Designing a nanobody against a protein-tyrosine-phosphatase

The target, a protein-tyrosine-phosphatase from Dikarya: MVKRKKAQASAKQPSDAASVILPGALFLGPCSSASSAPFLTAKSINHVLSIGSTPSPKVEGVTYHRLSLNDSITSSITTTVDAATKIIEATLCSNKGRERILVHCSAGVSRSPTVVCGYLMKEHGMTLKAALGLIICARTQASPNPGFLSQLKQLEITLLGSSTVDINELPRRETDRLALFNEDSDDDDKEEAQSVDTATHRNKQ

The starting nanobody binder, numbered sequentially along its chain: EVQLVESGGGLVQAGESLRLSCAASGSVSSMSLAGWYRQPPGKQREGVAAITIKGRISYAESVKGRFAISKANAKNTVYLQMNSLRPEDTAVYYCKVYGRSGNYWGQGTQVTVSS

Backbone model:
């Protein structure tokens, strides 16, 4: 799969921008996004959930929530994921669904992706492969540490009785992580030969 | 194996409407989230709209109020109604489904909005 983020002439890039998980609702990013008035205002984000790191300065008019989690393979995620799920859902159900939340840690690589992954699994019944796929597609830097991955695998078994991710450690390269989650519009069965067929659809019987 | 087939794209004038469909074949009974993404010419793919199994709908700010996502579970189909189209909406539109059987992209359908 070609990474669509790389070849774009008009795409804005600093690499530390927050990523969209649920459009207009749930964002995932680094600590710098949590203290950026221009970013938070532009996205109308009025809630920030900090995982372990503490943003400074805090932006006026934004409600800040904080939960502890060390980025260690031995840190337990259960209490933090449970608390985060309640905060995220309370926010997204508030004010007729108009509230928007950024979940962040220091770099938006390990702790906050883990917490958001757990949220998606607990609240929306997503398998681990589906939840990580959504997160990594939106934010290719996302890479929960192996201890977090192990606990997310156990969470999936507990919630859903499934085991959709076989590896014990996510690949170091972003492209390899993306490939694990079947992200390409050029599906192997279809091999992009039909990308020009605007009036035609494939109907497999 | 699940296959997604998008349809409904085409060339339209600014201000007009299009309705995109994404029909899933195969077993999609455990769909957790379905969404529409788009890739404008020369730009990165971006999320447009999502609908979860719990019925939560979310939209990118640039399309809120103009686009509507929906699904027909009996038909295993996700729709994107696109109203008040603008040249900036020109893109290849993709549906994506996240579910127990895996994560699947559609092939994409071109939407071109001329001024």
């Amino acid at each position: 799969m070609v990474k669509r983020k790389k070849a774009q002439a008009s795409a804005k890039q600093p690499s530390d921008a927050a990523s969209v998980i649920l459009p207009g609702a749930l964002f995932l990013g680094p600590c710098s996004s949590a203290s950026s008035a221009p970013f938070l205002t532009a996205k109308s984000i009025n809630h920030v959930l900090s995982i372990g790191s503490t943003p400074s300065p805090k932006v006026e008019g934004v409600t800040y929530h904080r939960l502890s989690l060390n980025d260690s393979i031995t840190s337990s995620i259960t209490t933090t994921v449970d608390a985060a799920t309640k905060i995220i859902e309370a926010t997204l159900c508030s004010n007729k669904g108009r509230e928007r939340i950024l979940v962040h840690c220091s770099a938006g690589v390990s702790r906050s992706p883990t917490v958001v992954c757990g949220y998606l699994m607990k609240e929306h019944g997503m398998t681990l492969k589906a939840a990580l796929g959504l997160i990594i597609c939106a934010r290719t830097q996302a890479s929960p540490n192996p201890g977090f991955l192990s606990q997310l695998k156990q969470l999936e078994i507990t919630l859903l009785g499934s085991s959709t991710v076989d590896i014990n450690e996510l690949p170091r390269r972003e492209t390899d992580r993306l490939a694990l989650f079947n992200e390409d519009s050029d599906d192997d069965d279809k091999e992009e030969a039909q990308s020009v067929d605007t009036a035609t659809h494939r109907n497999k019987q | 194996e699940v296959q997604l087939v998008e349809s409904g794209g085409g060339l339209v004038q600014a201000g007009e409407s299009l309705r995109l469909s994404c029909a899933a074949s195969g077993s999609v009974s455990s769909m957790s989230l379905a969404g529409w993404y788009r890739q404008p010419p020369g730009k990165q793919r971006e999320g447009v709209a999502a609908i979860t199994i719990k019925g939560r709908i979310s939209y990118a700010e640039s399309v809120k109020g103009r686009f509507a996502i929906s699904k027909a579970n009996a038909k295993n189909t996700v729709y994107l109604q696109m109203n008040s189209l603008r040249p900036e909406d020109t893109a290849v539109y993709y549906c994506k489904v996240y579910g127990r059987s895996g994560n699947y992209w559609g092939q994409g359908t071109q939407v071109t909005v001329s001024s």

All structures here are computed, not measured, so every effect on binding should be read as a prediction.

Trial 1. What happens when the binder takes N103Q and Y104W, both in CDR3?

Prediction: Binding is much less likely, by the model. N103 hydrogen-bonds to the backbone of target K129 and rests against target A130, while Y104 has no consistent contact. The variant cannot be placed reliably. A longer amide may overshoot the backbone partner, but the two mutations cannot be judged separately. The starting design remains the incumbent.

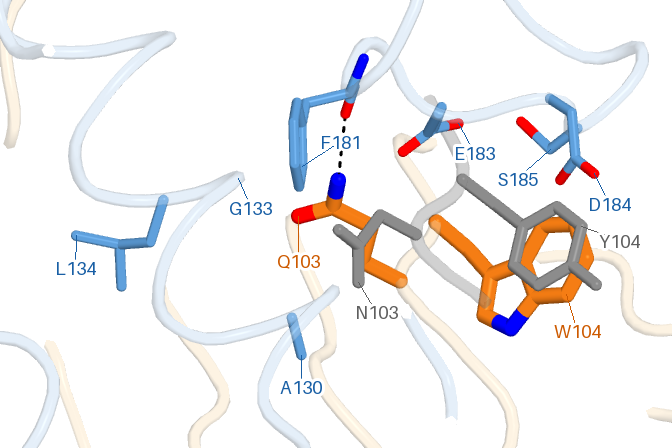
N103Q and Y104W with target A130, F181 and E183; in close-ups, old side chains are gray, new ones orange and target residues blue. Dashes in these pictures mark polar contacts in a single prediction; some don't hold up in repeat predictions, and the text doesn't count them.

Trial 2. What does G99T do in CDR3?

Prediction: The model finds this variant less likely to bind. G99 grazes target T127 and A130; threonine grazes only T127, and the binder moves on the target. A branched side chain may restrict the loop without adding a useful contact. The mutation is dropped.

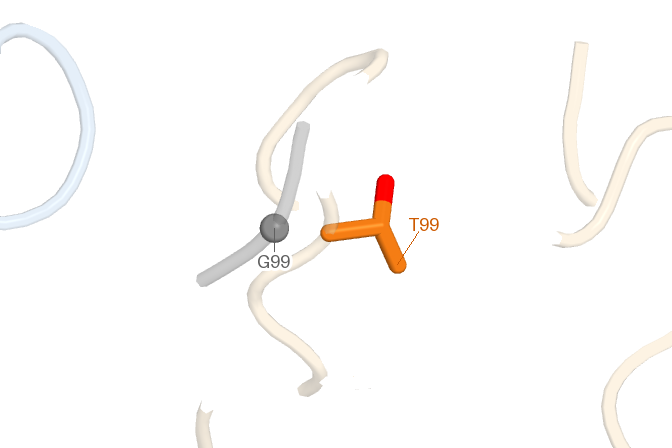
G99T, with no target residue near enough to draw.

Trial 3. What if G99T is paired with S32E in CDR1?

Prediction: The pair is much more likely to bind, by the model. S32 touches target M126 and hydrogen-bonds to the backbone of target G125. The longer E32 lies along target M126, T127 and A130, hydrogen-bonding to both the backbone and side chain of T127. A carboxylate suits these donors, the backbone NH and the threonine hydroxyl. T99 only brushes the surface, while binder Y98 loses target M126 and binder N103 loses its bond to target K129. Since G99T alone is unfavorable, S32E appears to drive the gain. Both mutations enter the incumbent.

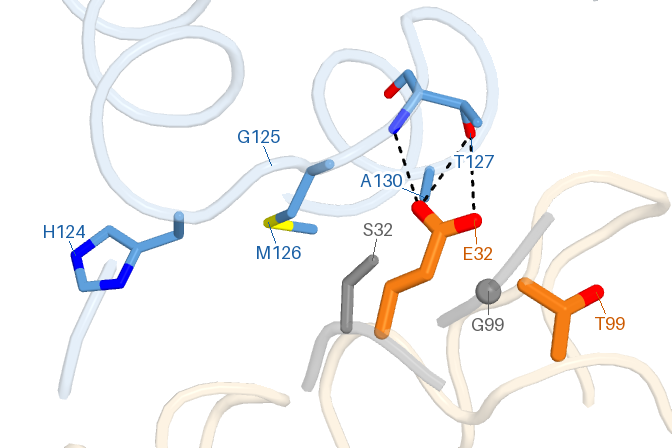
S32E and G99T with target G125, M126, T127 and A130.

Trial 4. How does A50H in CDR2 fare?

Prediction: Modelled binding becomes far less likely. Histidine presses against target P23, which alanine only skims, but binder S58 loses its hydrogen bond to that proline's backbone. The ring probably crowds a spot better suited to a small residue. A50 stays.

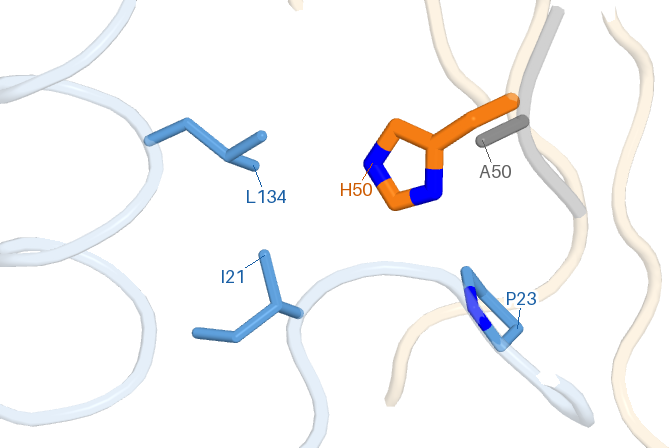
A50H with target I21, P23 and L134.

Trial 5. What follows from two aromatic residues in CDR2, I53F and R56Y?

Prediction: The model makes binding much less likely. I53 has only slight contact with target H124, whereas R56 leans on it and forms a salt bridge with target E89. No dependable complex emerges for the variant. Tyrosine cannot supply arginine's charge, a plausible cost, though F53 may contribute. Neither mutation is kept.

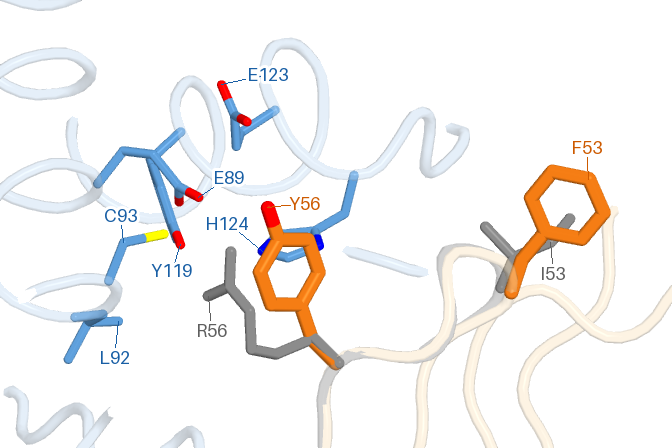
R56Y and I53F, laid onto the earlier design's pose, with target E89, Y119 and H124.

Trial 6. How does the binder respond to L33P in CDR1 with N103W in CDR3?

Prediction: It is far less likely to bind, by the model, and its placement is uncertain. In the incumbent, L33 meets target M126, and N103 hydrogen-bonds to the backbone at target F181 and E183. Proline could distort CDR1, and tryptophan could be too bulky for this close polar contact; either might suffice. The incumbent stands.

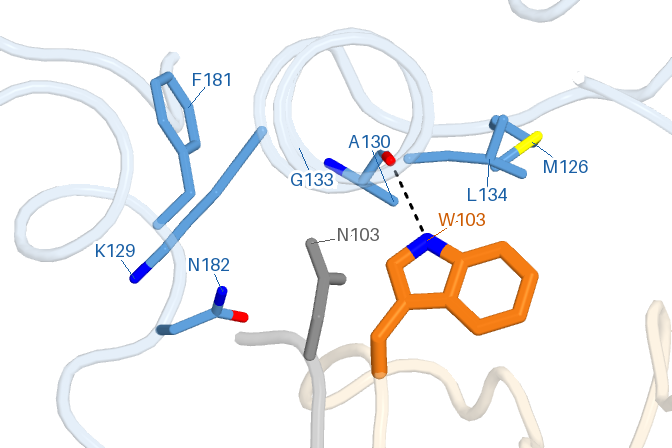
N103W with target K129, A130, G133 and F181.

Trial 7. What comes of T99F and G102E in CDR3?

Prediction: Binding is again much less likely in the model. T99 lies lightly against target T127, K129 and A130, and G102 against target K129, F181 and E183. The variant has no trustworthy placement to explain the result, though added bulk or an acid near target E183 could be responsible. Both are discarded.

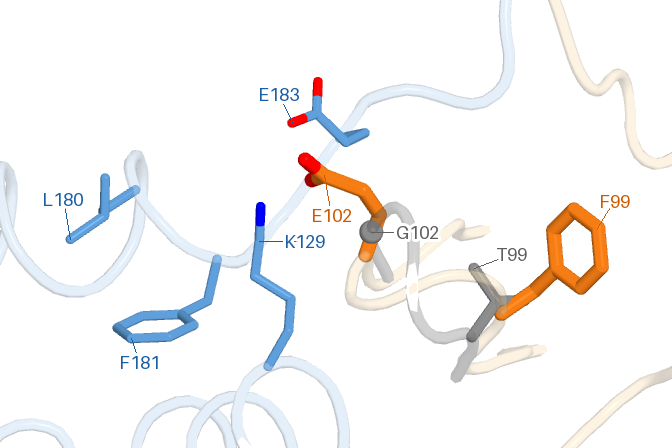
G102E and T99F, laid onto the earlier design's pose, with target K129, F181 and E183.

Trial 8. What about R56L in CDR2 together with Y98W in CDR3?

Prediction: This variant is less likely to bind, by the model. Leucine retains target H124 but gives up the salt bridge to target E89. Tryptophan keeps tyrosine's contacts with target A130 and L134 but loses G133. The binder settles differently: its K96 trades a hydrogen bond with target N182 for a salt bridge with E183, and its N103 trades backbone partners, target F181 and E183 for G133. The new contacts apparently fall short of the old, and the pair is rejected.

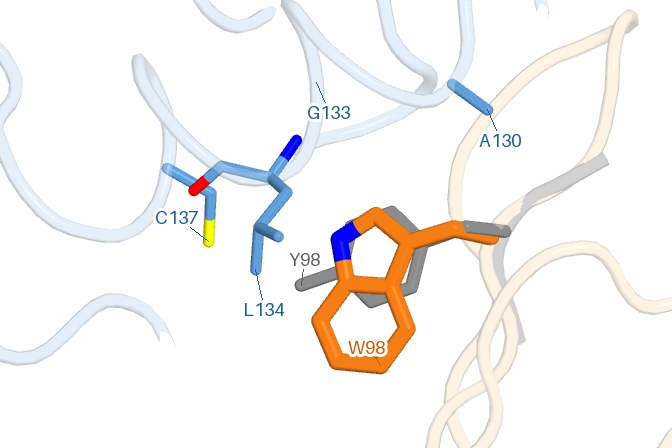
Y98W with target A130, G133, L134 and C137.

Trial 9. What is the effect of S58L in CDR2?

Prediction: The model rates binding far less likely. Serine touches target L22 and hydrogen-bonds to the backbone of target P23. Leucine touches both residues but has no hydroxyl to form that bond, and neighboring binder Y59 also loses its backbone link to P23. Hydrophobic contact from leucine seems a poor exchange for these polar links. S58 is retained.

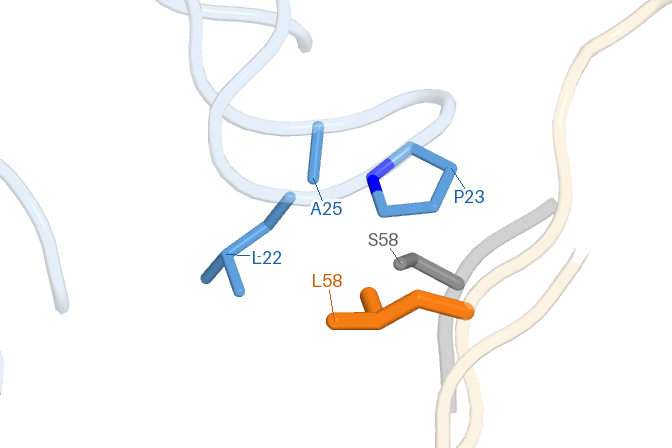
S58L with target L22, P23 and A25.

Trial 10. How does R56S in CDR2 compare with the incumbent?

Prediction: It is much less likely to bind, by the model. The salt bridge to target E89 disappears, and serine scarcely reaches target H124. This single mutation suggests that arginine's length and positive charge matter, consistent with the tyrosine and leucine variants. R56 stays.

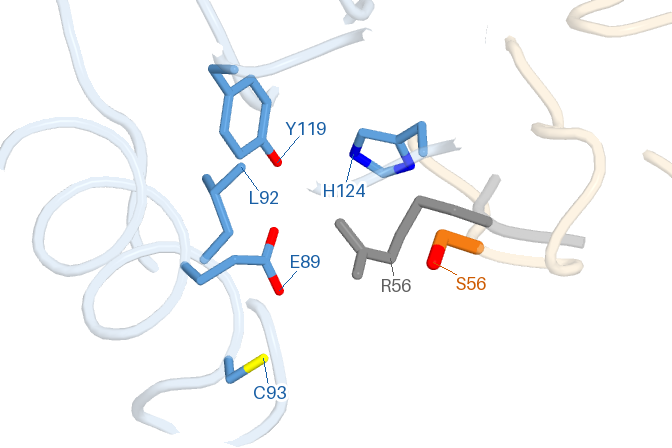
R56S with target E89, Y119 and H124.

Trial 11. What do L33I in CDR1 and I53Y in CDR2 do together?

Prediction: They leave the binder far less likely to bind in the model, with no credible docking. L33 normally sits against target M126, and I53 at the edge of target H124. Isoleucine branches closer to the backbone than leucine, and tyrosine adds bulk, but the contacts do not show which matters. Neither is carried forward.

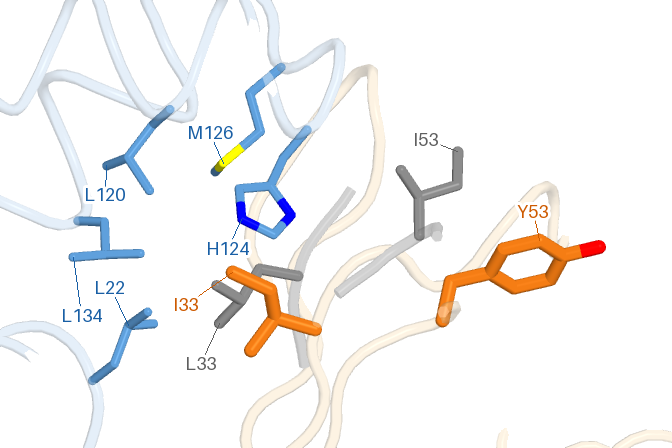
L33I and I53Y with target L22, H124, M126 and L134.

Trial 12. What happens with Y104M in CDR3?

Prediction: Binding is more likely, by the model. In the incumbent, Y104 rests against target E183. Methionine has no lasting target contact, and binder K96 loses its hydrogen bond to target N182. The contacts do not explain the gain; perhaps a flexible side chain lets the loop settle more easily. Y104M joins the incumbent.

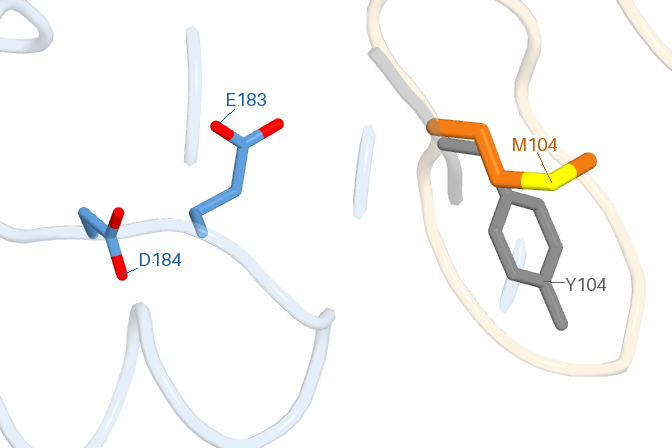
Y104M with target E183 and D184.

Trial 13. What does E32M do in CDR1?

Prediction: The model judges this variant much less likely to bind. Methionine keeps target M126 but loses A130 and the hydrogen bonds to T127. The binder slips, its K54 gaining a salt bridge with target E123 while its T52 loses a hydrogen bond to target H124. Similar length evidently cannot replace the carboxylate. E32 stays.

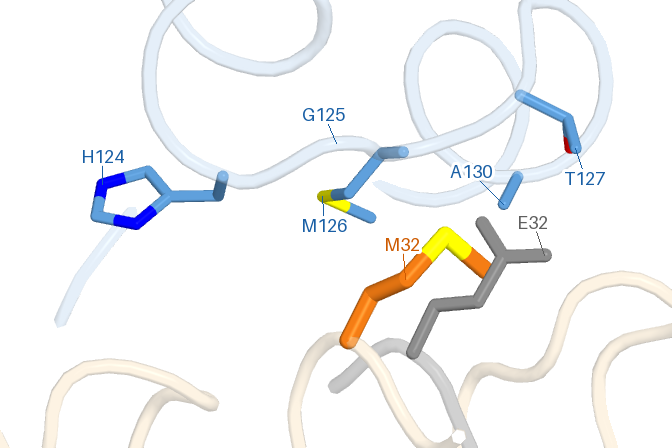
E32M with target M126, T127 and A130.

Trial 14. How do E32F in CDR1 and G102Q in CDR3 fare?

Prediction: Together they make binding far less likely, by the model. The binder adopts another orientation, with F32 against target L22, L120, H124 and M126 and no bonds to T127. Q102 grazes target A130, where glycine grazed K129, F181 and N182. Losing the glutamate is a likely cause, although G102Q may add to it. Both are dropped.

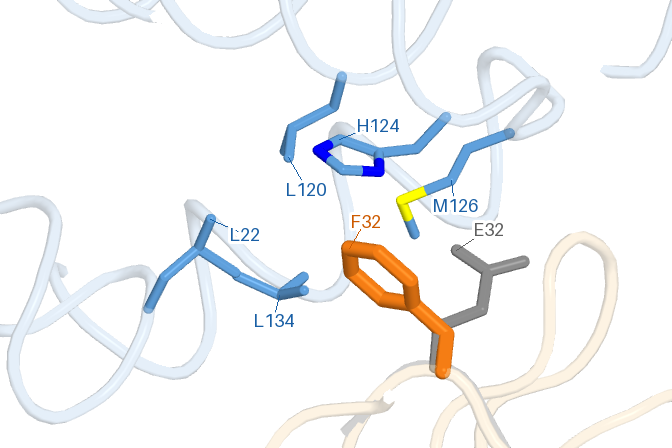
E32F, with the old binder laid onto the new pose, beside target L22, L120, H124 and M126.

Trial 15. What results from Y59L in CDR2 with S101G in CDR3?

Prediction: Modelled binding is much less likely. L59 preserves the backbone hydrogen bond to target P23, but G101 loses serine's backbone bond to target N182. Binder K96 picks up N182, yet binder S58 and N103 lose their bonds to target P23 and F181, respectively. Glycine may loosen CDR3, and leucine may support CDR2 less well. The incumbent is unchanged.

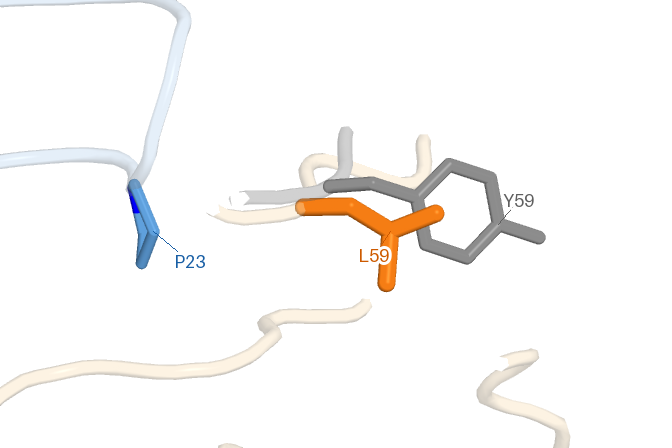
Y59L with target P23.

Trial 16. What if CDR3 takes G102T and N103D?

Prediction: The variant is far less likely to bind, by the model, and finds no convincing position. G102 makes only glancing contacts, but N103 hydrogen-bonds to target E183 and to the backbone at G133 and F181. Aspartate lacks asparagine's side-chain donor and may repel target E183, while threonine may strain the loop. Neither is adopted.

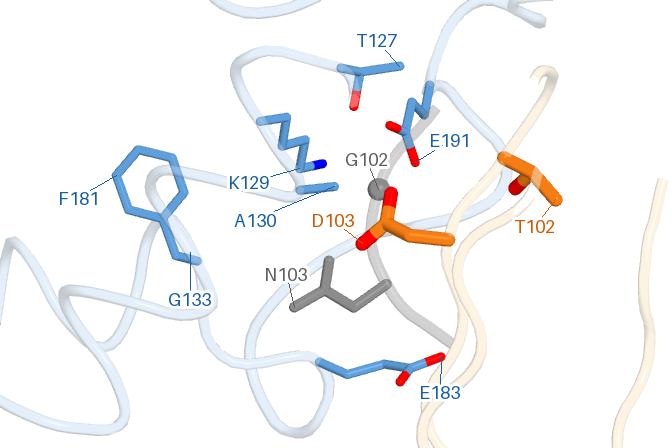
N103D and G102T with target K129, G133, F181 and E183.

Trial 17. What is the effect of E32R in CDR1?

Prediction: The model gives a much lower likelihood of binding and no reliable complex. Arginine is longer, positive and a hydrogen-bond donor, so it is unlikely to reproduce glutamate's fit against target T127. E32 remains.

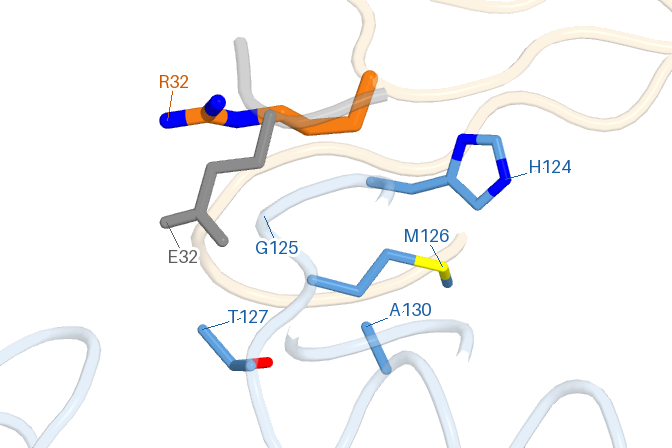
E32R with target M126, T127 and A130.

Trial 18. How does the binder fare with V28I in CDR1 and S58Y in CDR2?

Prediction: It is more likely to bind, by the model. Position 28 has no persistent target contact with either residue. Y58 gives up serine's bond to target P23 but spreads across target L22, P23, A25 and H124, and hydrogen-bonds to H124. Binder T52 loses its bond to H124, and binder Y59 its bond to P23. Unlike leucine, tyrosine offers a broad ring and a polar tip, which plausibly offsets those losses, though V28I is never tested alone. Both enter the incumbent.

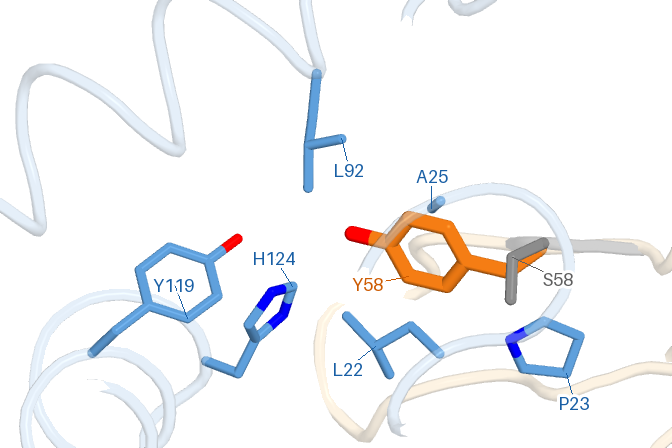
S58Y with target L22, P23, A25 and H124.

The best design carries V28I, S32E, S58Y, G99T and Y104M. It has a confidently modelled interface and is predicted to be much more likely to bind than the start.

Its sequence: EVQLVESGGGLVQAGESLRLSCAASGSISSMELAGWYRQPPGKQREGVAAITIKGRIYYAESVKGRFAISKANAKNTVYLQMNSLRPEDTAVYYCKVYTRSGNMWGQGTQVTVSS

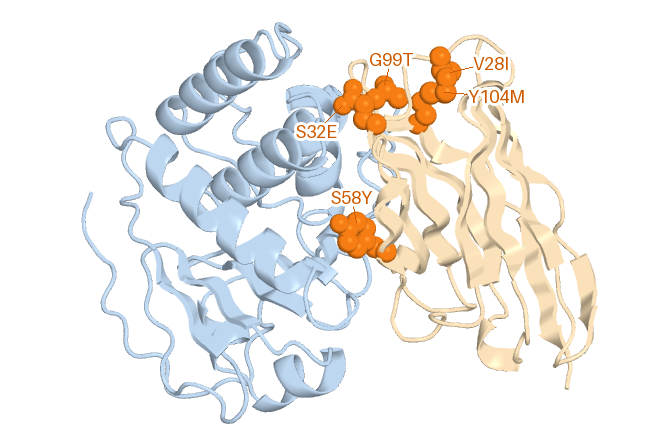
The final complex, with the target pale blue, the binder pale orange and side chains that differ from the start as orange spheres.

For this target, the predictions favor glutamate at binder position 32 to accept hydrogen bonds from target T127, and arginine at 56 to pair with target E89 and lean on H124. At 58 they favor a side chain that can hydrogen-bond, with tyrosine also covering the target patch of L22, P23 and A25. Position 50 appears to suit a small residue. The favored design also keeps L33 and Y98 against target M126 and L134, respectively, and N103 as a compact, neutral hydrogen-bonding partner for target G133, F181 and E183, though these positions are only varied in pairs. Methionine is preferred to tyrosine at 104, for unclear reasons.

The predictions argue against hydrophobic or positive replacements at 32, removing the charge at 56, histidine at 50 and leucine at 58. Changes at binder positions 101 to 103 also warrant caution, since every variant containing one is predicted to be much less likely to bind.